The target was an isochorismatase-like domain-containing protein from Desulfitibacter: MIIVNCINKYFDLNGEKYLGNNCQQVIRNIREKLIIARKVGNPVIYVNDGMPQPKTKRQKFNNAVKEELELLAGESVIYTDTISSFYNTSLEMELDRKNINEIILVGAHTNTTIFFTAVEARIRGLSVIAFEECIISNDKIAHAVFINQMVKNHGIEVF

The starting binder was a 117-residue nanobody, numbered sequentially here: QVQLQESGGGLVEAGGSLRLSCLGSGLVGNINRTGWFRQAPGKEREFVASILWFDPRTNYADSVKGRFTISRDNAKNTVYLQMSSLKPEDTAVYYCAGRLGRRNYVWGQGTQVTVSS

Computed backbone of the complex, before any changes:
Amino acid sequence: MIIVNCINKYFDLNGEKYLGNNCQQVIRNIREKLIIARKVGNPVIYVNDGMPQPKTKRQKFNNAVKEELELLAGESVIYTDTISSFYNTSLEMELDRKNINEIILVGAHTNTTIFFTAVEARIRGLSVIAFEECIISNDKIAHAVFINQMVKNHGIEVF
Amino acid sequence: QVQLQESGGGLVEAGGSLRLSCLGSGLVGNINRTGWFRQAPGKEREFVASILWFDPRTNYADSVKGRFTISRDNAKNTVYLQMSSLKPEDTAVYYCAGRLGRRNYVWGQGTQVTVSS
């Protein structure tokens, strides 16, 4: 399971780029799947576009993972400065090391990092699963359009 | 390394019921989907039913809808196929399969189901 940008910046009411009222339900839906993933031993990897070493109290808050999705020991955190979770990161190496051939994507945003990561995973020969209730965008139309693109044109299974 | 072990096959009369079990062992955490397939003599292997590990969504072949029910027990790493209203055309070797990727499956050895008239 790859948890993308589930940080306070986007998902907390006090986050500087808060995605709106649906965030709490999306976090609950992700948490339900995360609990199952940990029980069955599915590897969990966090991908965050935030600062690896935040300095101020405000930066530390915005870059922190939502507390409902608290990182456990042995779970990896990857930092990215692009809309690709693979570009200039250790993600491909970590997936290979763990013998992962199919990924589950949850988080934000449907039309950017979720979409680009899903497509790049497919290009790398990985299978991709997403759940509509576990991905979110600040743009409702883009959310629907990009889910349709994932399914119709990229062989991504969205449930 | 993932291994799957089917059980519960046998001989049953038409209209009868049978429950198949698929026990997973090893690195089962890399499987996101488990399903049942069947192969009758001289026929191609066909899809029967599938279930996700992270979500209760199920999928069935049209030929078994309303008669077969797939379920799972995450605590036991086990997937079940409850078969009812069995017909002679349901006679096949039933295989449990775990999906590791788009073209990458792990298979059990199969269990024979025979439905007599």
């Amino acid at each position: 399971m790859i948890i993308v940008n589930c940080i306070n910046k986007y998902f907390d009411l006090n986050g500087e780029k808060y995605l709106g009222n649906n965030c709490q339900q999306v976090i609950r839906n992700i948490r339900e799947k995360l609990i199952i993933a940990r029980k069955v031993g599915n590897p969990v990897i966090y991908v965050n576009d935030g600062m690896p070493q935040p300095k101020t109290k405000r930066q530390k808050f915005n870059n922190a993972v939502k507390e409902e999705l608290e990182l456990l020991a042995g779970e990896s955190v990857i930092y990215t400065d692009t809309i690709s979770s693979f570009y200039n990161t250790s993600l491909e190496m970590e997936l290979d090391r763990k013998n992962i051939n199919e990924i589950i994507l949850v988080g934000a945003h449907t039309n950017t990092t979720i979409f680009f990561t899903a497509v790049e995973a497919r290009i790398r020969g990985l299978s991709v699963i997403a759940f509509e209730e576990c991905i979110i965008s600040n743009d409702k139309i883009a959310h629907a359009v990009f889910i349709n693109q994932m399914v119709k044109n990229h062989g991504i299974e969205v449930f | 390394q993932v291994q799957l072990q089917e059980s519960g096959g046998g001989l049953v009369e038409a209209g009868g019921s049978l429950r198949l079990s698929c026990l997973g062992s090893g690195l089962v955490g890399n499987i996101n989907r488990t399903g049942w397939f069947r192969q009758a003599p001289g026929k191609e292997r066909e899809f029967v039913a599938s279930i996700l590990w992270f979500d209760p969504r199920t999928n069935y072949a049209d030929s078994v809808k309303g008669r077969f029910t797939i379920s799972r027990d995450n605590a036991k790493n086990t997937v079940y196929l409850q078969m009812s209203s069995l017909k002679p055309e349901d006679t096949a070797v039933y295989y449990c399969a775990g999906r590791l990727g788009r073209r990458n499956y792990v298979w059990g050895q199969g269990t024979q189901v025979t439905v007599s008239s």

The site combined a hydrophobic patch (the target's Ile36, Val40, Ile104, Ile129, Phe131 and Phe159) with polar residues, including Lys33, Asn42, Glu102, Glu133 and Glu157. All structures and outcomes here were computed, and real binding may differ.

## Variant 1: position 52

Compared with the starting design, the binder carrying p.Leu52Ala showed a large loss of predicted affinity. Leu52 in CDR2 had rested against the target's Phe131 and Phe159. Alanine was probably too short to reach them, and the variant could not be placed reliably.

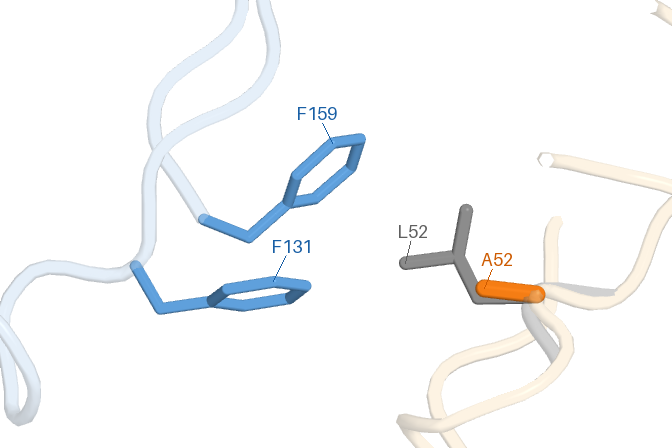
The p.Leu52Ala substitution overlaid on the earlier pose near target Phe131 and Phe159, with the old side chain gray, the new orange and target residues blue. The close-ups each come from a single predicted structure, whose polar contacts are dashed; some don't hold up in repeat predictions, and the text doesn't count them.

## Variant 2: three arginines

Given p.Arg33Tyr, p.Arg99Gln and p.Arg102Phe, the variant was expected to fall far short of the working design. Arg33 had formed a salt bridge with the target's Glu157, and Arg99 with Glu102 and Glu157. Neutral replacements could not keep these, which may explain the uncertain pose.

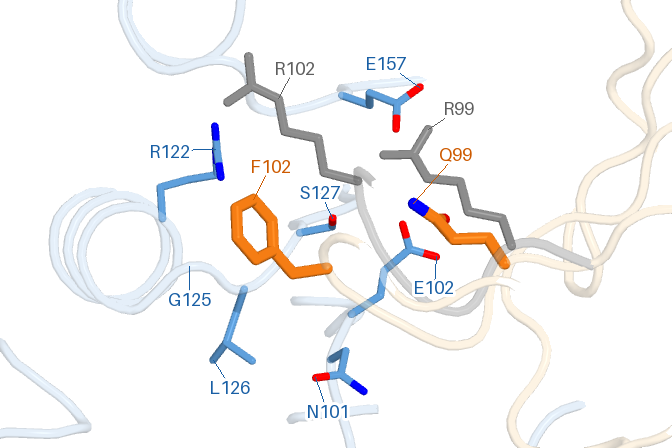
The p.Arg102Phe and p.Arg99Gln substitutions overlaid on the earlier pose near target Glu102, Arg122 and Glu157.

## Variant 3: positions 28, 29 and 57

With p.Val28Lys, p.Gly29Gln and p.Arg57Phe in place, the modelled binder badly underperformed the working design. Gly29 had hydrogen-bonded through its backbone to the target's Val40 and Asn42, and Arg57 had paired with Glu133. No dependable pose emerged to separate the effects.

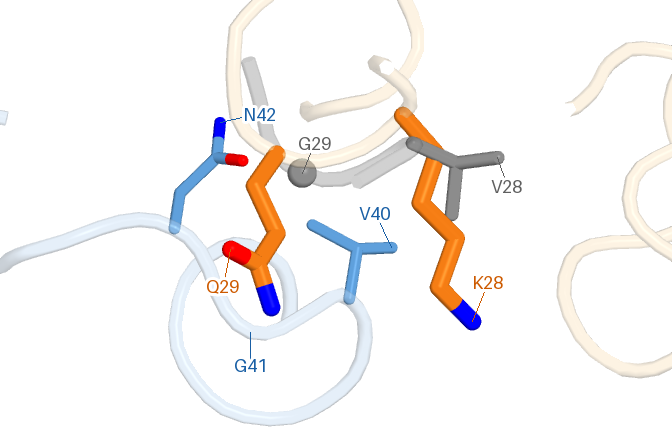
The p.Gly29Gln and p.Val28Lys substitutions near target Val40, Gly41 and Asn42.

## Variant 4: positions 53, 55 and 102

Together, p.Trp53Tyr, p.Asp55Asn and p.Arg102Lys seemed to diminish predicted affinity sharply. Asp55 had formed a salt bridge with the target's Lys33, and Arg102 had leaned on Arg122. With the new pose unresolved, the cause remained unclear.

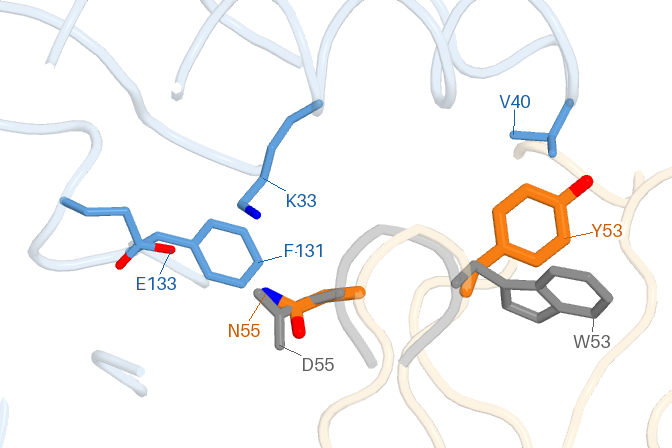
The p.Asp55Asn and p.Trp53Tyr substitutions overlaid on the earlier pose near target Lys33, Val40 and Glu133.

## Variant 5: position 53

Under p.Trp53Ile, interaction with the target was predicted to be favoured. Tryptophan had only grazed the target's Ile36, whereas isoleucine packed against Val40, suggesting that a compact, branched side chain fitted this helix better. The binder's Phe54 shifted its contacts too. This became the working design.

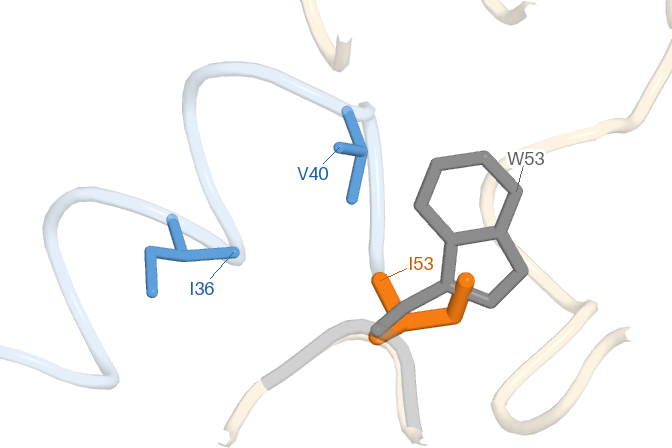
The p.Trp53Ile substitution near target Ile36 and Val40.

## Variant 6: positions 29 and 32

The binding prediction for p.Gly29Ile with p.Asn32His was a large loss. Both CDR1 positions kept their hydrogen bonds to the target's Asn42, and His32 kept the one to Glu102. Packing even increased, so the contacts did not explain the result.

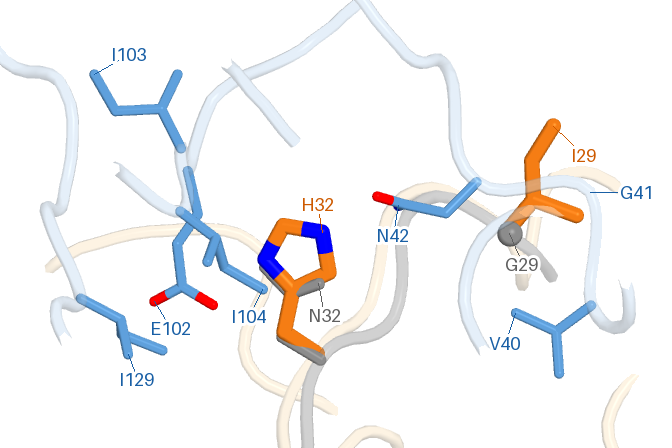
The p.Asn32His and p.Gly29Ile substitutions near target Gly41, Asn42 and Glu102.

## Variant 7: positions 54, 55 and 101

Against the working design, the binder carrying p.Phe54Gly, p.Asp55Asn and p.Gly101Leu showed a steep drop in computed affinity. Phe54 had nestled among the target's Lys33, Ile36, Ala37 and Ile104. Removing that ring was a plausible, though unisolated, reason why no credible pose formed.

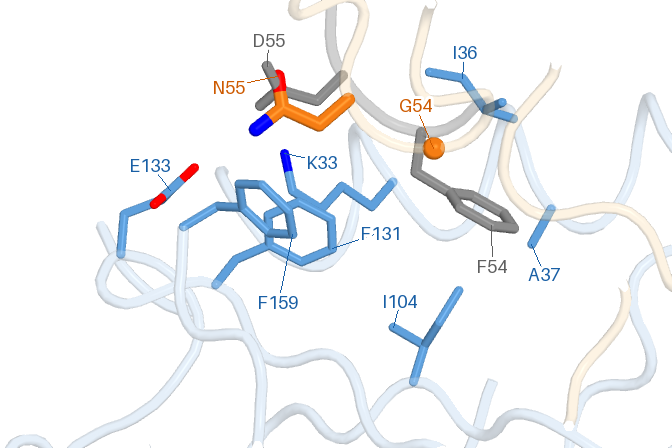
The p.Phe54Gly and p.Asp55Asn substitutions overlaid on the earlier pose near target Lys33, Ile36 and Ile104.

## Variant 8: position 32

Given p.Asn32Phe, the variant was expected to bind less well than the working design. The ring reached the target's Ile103 and Ile129 but gave up asparagine's hydrogen bonds to Asn42 and Glu102. Its extra packing apparently did not compensate, perhaps because it was too bulky.

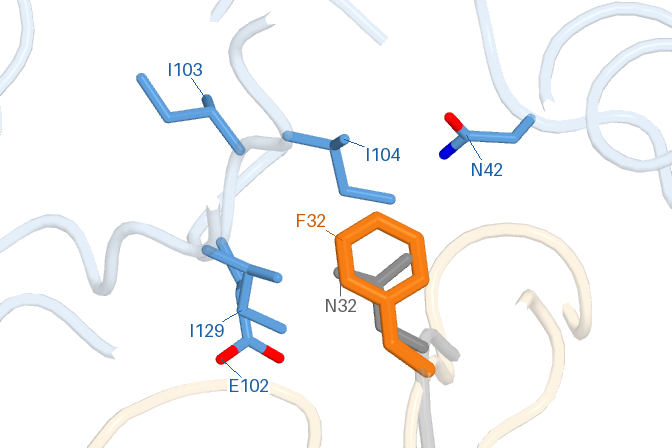
The p.Asn32Phe substitution near target Asn42, Glu102, Ile104 and Ile129.

## Variant 9: positions 30, 32 and 101

With p.Asn30Ser, p.Asn32Phe and p.Gly101Ser in place, the binder appeared weaker than the working design in the prediction. Phe32 again traded hydrogen bonds for packing, and the shorter Ser30 lost asparagine's bonds to the backbone of the target's Lys98 and Asn99. Ser101 made only glancing contact.

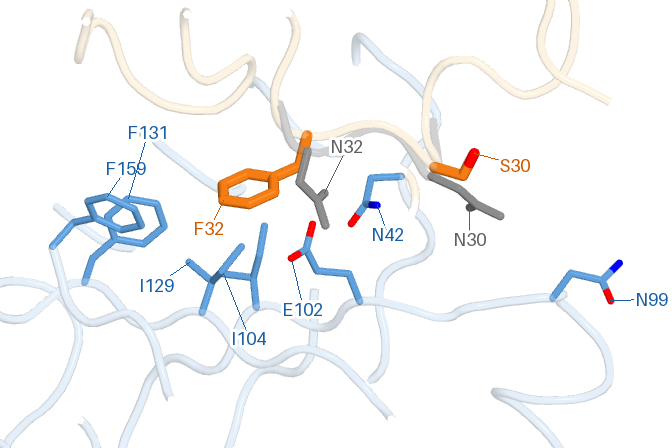
The p.Asn32Phe and p.Asn30Ser substitutions near target Asn42, Asn99 and Glu102.

## Variant 10: positions 29, 101 and 104

Combining p.Gly29Arg, p.Gly101Leu and p.Asn104Gly seemed to cut computed affinity severely. Gly29 had bonded to the target's Asn42, and Gly101 had brushed Asn101 and Glu102. Large side chains may have crowded these spots, but the pose was too uncertain to tell.

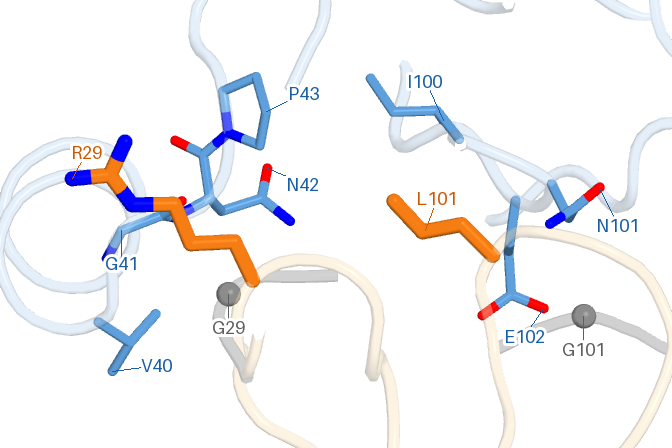
The p.Gly101Leu and p.Gly29Arg substitutions overlaid on the earlier pose near target Asn42, Asn101 and Glu102.

## Variant 11: positions 27, 33 and 57

Under p.Leu27Ile, p.Arg33Tyr and p.Arg57Lys, modelled binding was strongly disfavoured. Lysine preserved the charge that had faced the target's Glu133, but tyrosine could not replace Arg33's salt bridge to Glu157. As in the earlier Tyr33 variant, no trustworthy pose emerged.

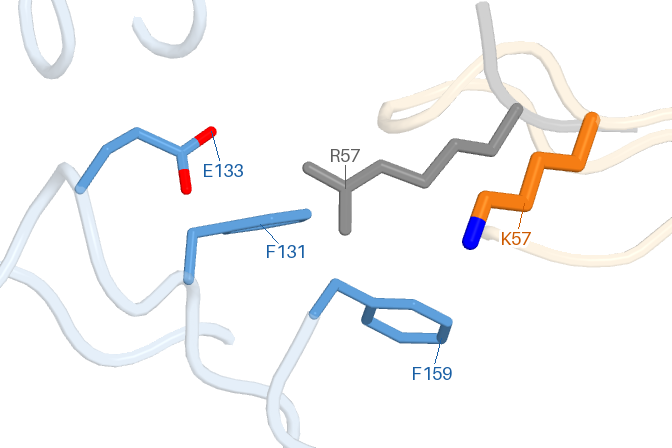
The p.Arg57Lys substitution near target Phe131, Glu133 and Phe159.

## Variant 12: position 29

The predicted binding outcome for p.Gly29Gln alone was a loss. Glutamine kept the backbone bond to the target's Asn42 and added packing on Gly41. The contacts offered no explanation, though this loop may need glycine's flexibility.

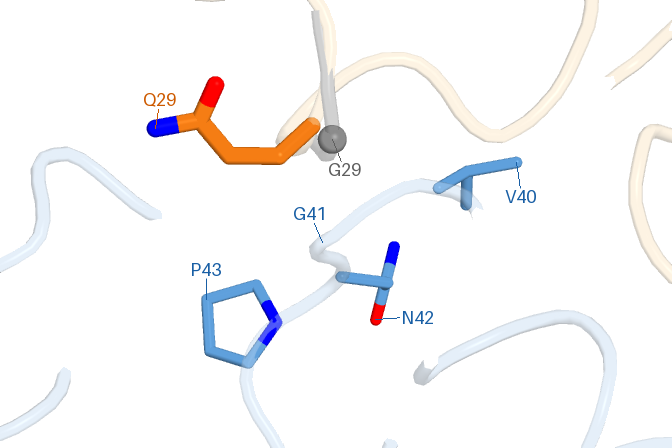
The p.Gly29Gln substitution near target Gly41 and Asn42.

## Variant 13: positions 32 and 100

Relative to the working design, the binder carrying p.Asn32Gln and p.Leu100Gly lost much of its predicted affinity. Gln32 still bonded to the target's Asn42 and now bonded to Glu102's backbone. Gly100 lost leucine's backbone hydrogen bond to Glu102, perhaps because glycine loosened CDR3.

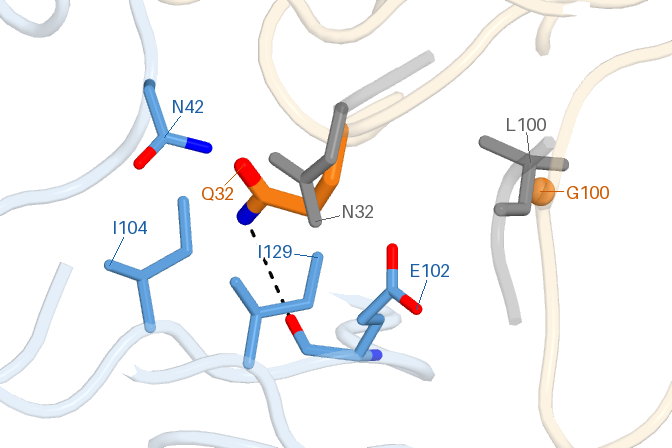
The p.Asn32Gln and p.Leu100Gly substitutions near target Asn42, Glu102 and Ile104.

## Variant 14: positions 29 and 30

Given p.Gly29Tyr and p.Asn30Ser, the variant was expected to trail the working design in binding. Tyr29 lay against the target's Pro43, but the hydrogen bonds to Asn42, Lys98 and Asn99 disappeared, probably weakening CDR1's hold.

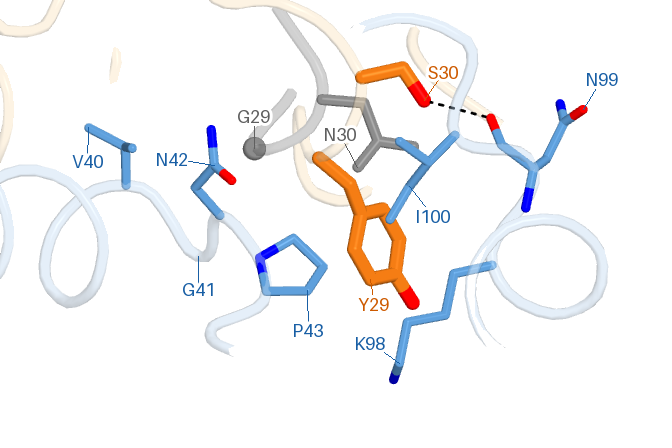
The p.Gly29Tyr and p.Asn30Ser substitutions near target Asn42, Pro43, Lys98 and Asn99.

## Variant 15: positions 30, 57 and 102

With p.Asn30His, p.Arg57His and p.Arg102Asn in place, the binder appeared to roughly match the working design's predicted affinity. His30 kept a bond to the target's Lys98 and packed on Pro43 and Ile100. His57 lost the Glu133 salt bridge, while Asn102 removed a positive charge beside the target's Arg122. These effects may have cancelled, and none of the substitutions was kept.

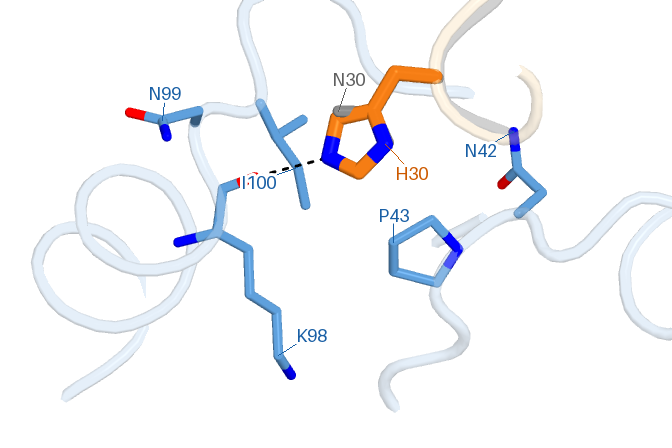
The p.Asn30His substitution near target Pro43, Lys98 and Ile100.

## Variant 16: positions 32, 52 and 101

Together, p.Asn32Ile, p.Leu52Met and p.Gly101Ser seemed to enhance computed affinity. Ile32 gave up its hydrogen bonds but packed on the target's Ile104 and Ile129. Met52 spanned Ile129, Phe131 and Phe159, where leucine had by then packed only on Phe159, and Ser101 met Asn101. Better coverage of the hydrophobic patch probably helped, though no substitution was isolated. All three were carried forward.

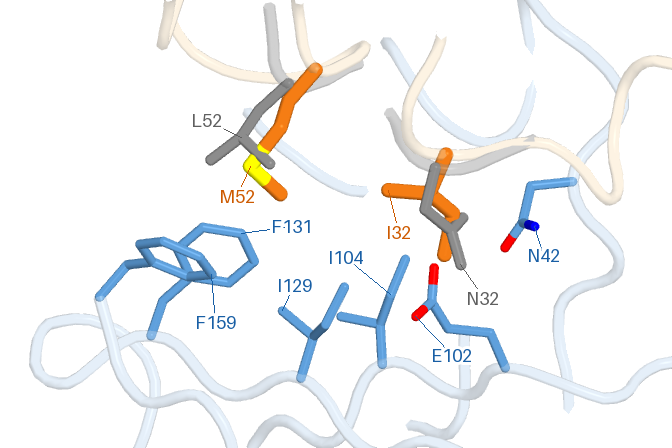
The p.Asn32Ile and p.Leu52Met substitutions near target Ile104, Ile129, Phe131 and Phe159.

## Variant 17: position 104

Under p.Asn104Arg, predicted binding was essentially unaffected. This CDR3 asparagine had no stable contact, and arginine merely skimmed the target's Asn101. The working design stayed unchanged.

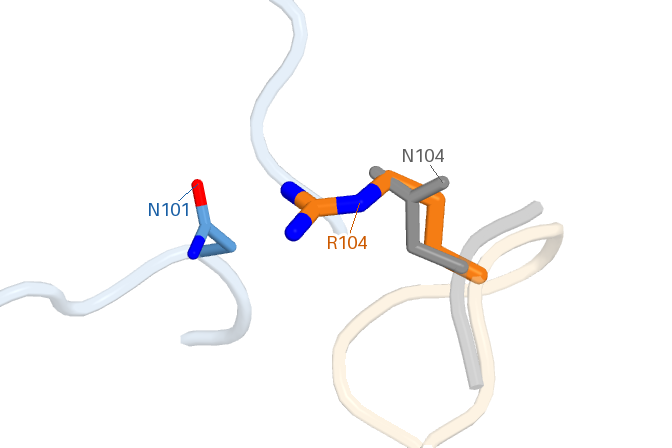
The p.Asn104Arg substitution near target Asn101.

## Variant 18: positions 28 and 55

The binding prediction for p.Val28Ile with p.Asp55Gly was a gain, and both were kept. Neither new residue held a lasting contact. Asp55 had paired with the target's Lys33 but also sat near Glu32 and Glu133, so relieving repulsion may have outweighed the lost salt bridge. Ile28 could also have contributed, and the earlier combinations containing a neutral Asn55 had fared poorly.

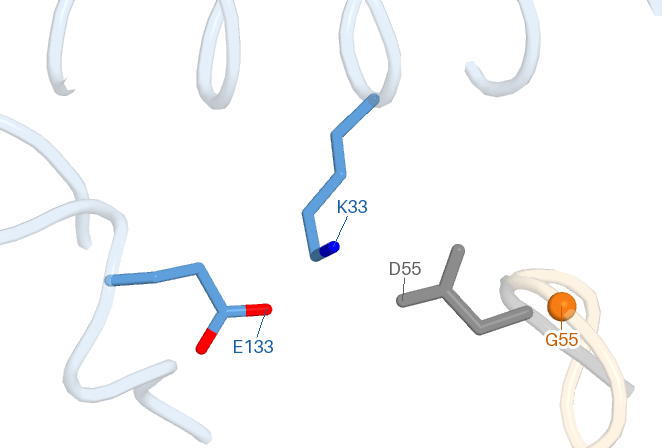
The p.Asp55Gly substitution near target Lys33 and Glu133.

## The resulting design

The best design overall carried p.Val28Ile, p.Asn32Ile, p.Leu52Met, p.Trp53Ile, p.Asp55Gly and p.Gly101Ser. It was predicted to bind far better than the start, with a confidently modelled interface.

Its sequence was: QVQLQESGGGLVEAGGSLRLSCLGSGLIGNIIRTGWFRQAPGKEREFVASIMIFGPRTNYADSVKGRFTISRDNAKNTVYLQMSSLKPEDTAVYYCAGRLSRRNYVWGQGTQVTVSS

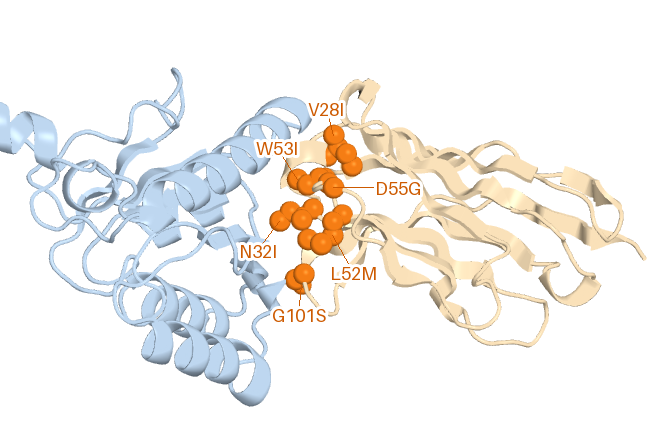
The final complex, with the target pale blue, the binder pale orange and side chains differing from the start as orange spheres.

## What the target wants

The predictions favoured a hydrophobic centre. The binder's Ile32 and Met52 covered the target's Ile104, Ile129, Phe131 and Phe159, while Ile53 and the ring of Phe54 packed against the helix carrying Ile36. Of the gains, only Ile53 was isolated.

Around that centre, they favoured keeping the binder's Arg33 and Arg99 opposite the target's Glu157 and Glu102, Gly29 beside Asn42, and a side chain at position 30 able to bond to Lys98's backbone. The binder's Arg57 and Arg102 looked more negotiable, and position 104 tolerated arginine.

They argued against any side chain tried at binder position 29, a ring at 32 and alanine at 52. Less certainly, they disfavoured glycine at 54 or 100 and a negative charge at 55. More contacts alone did not ensure better predicted binding.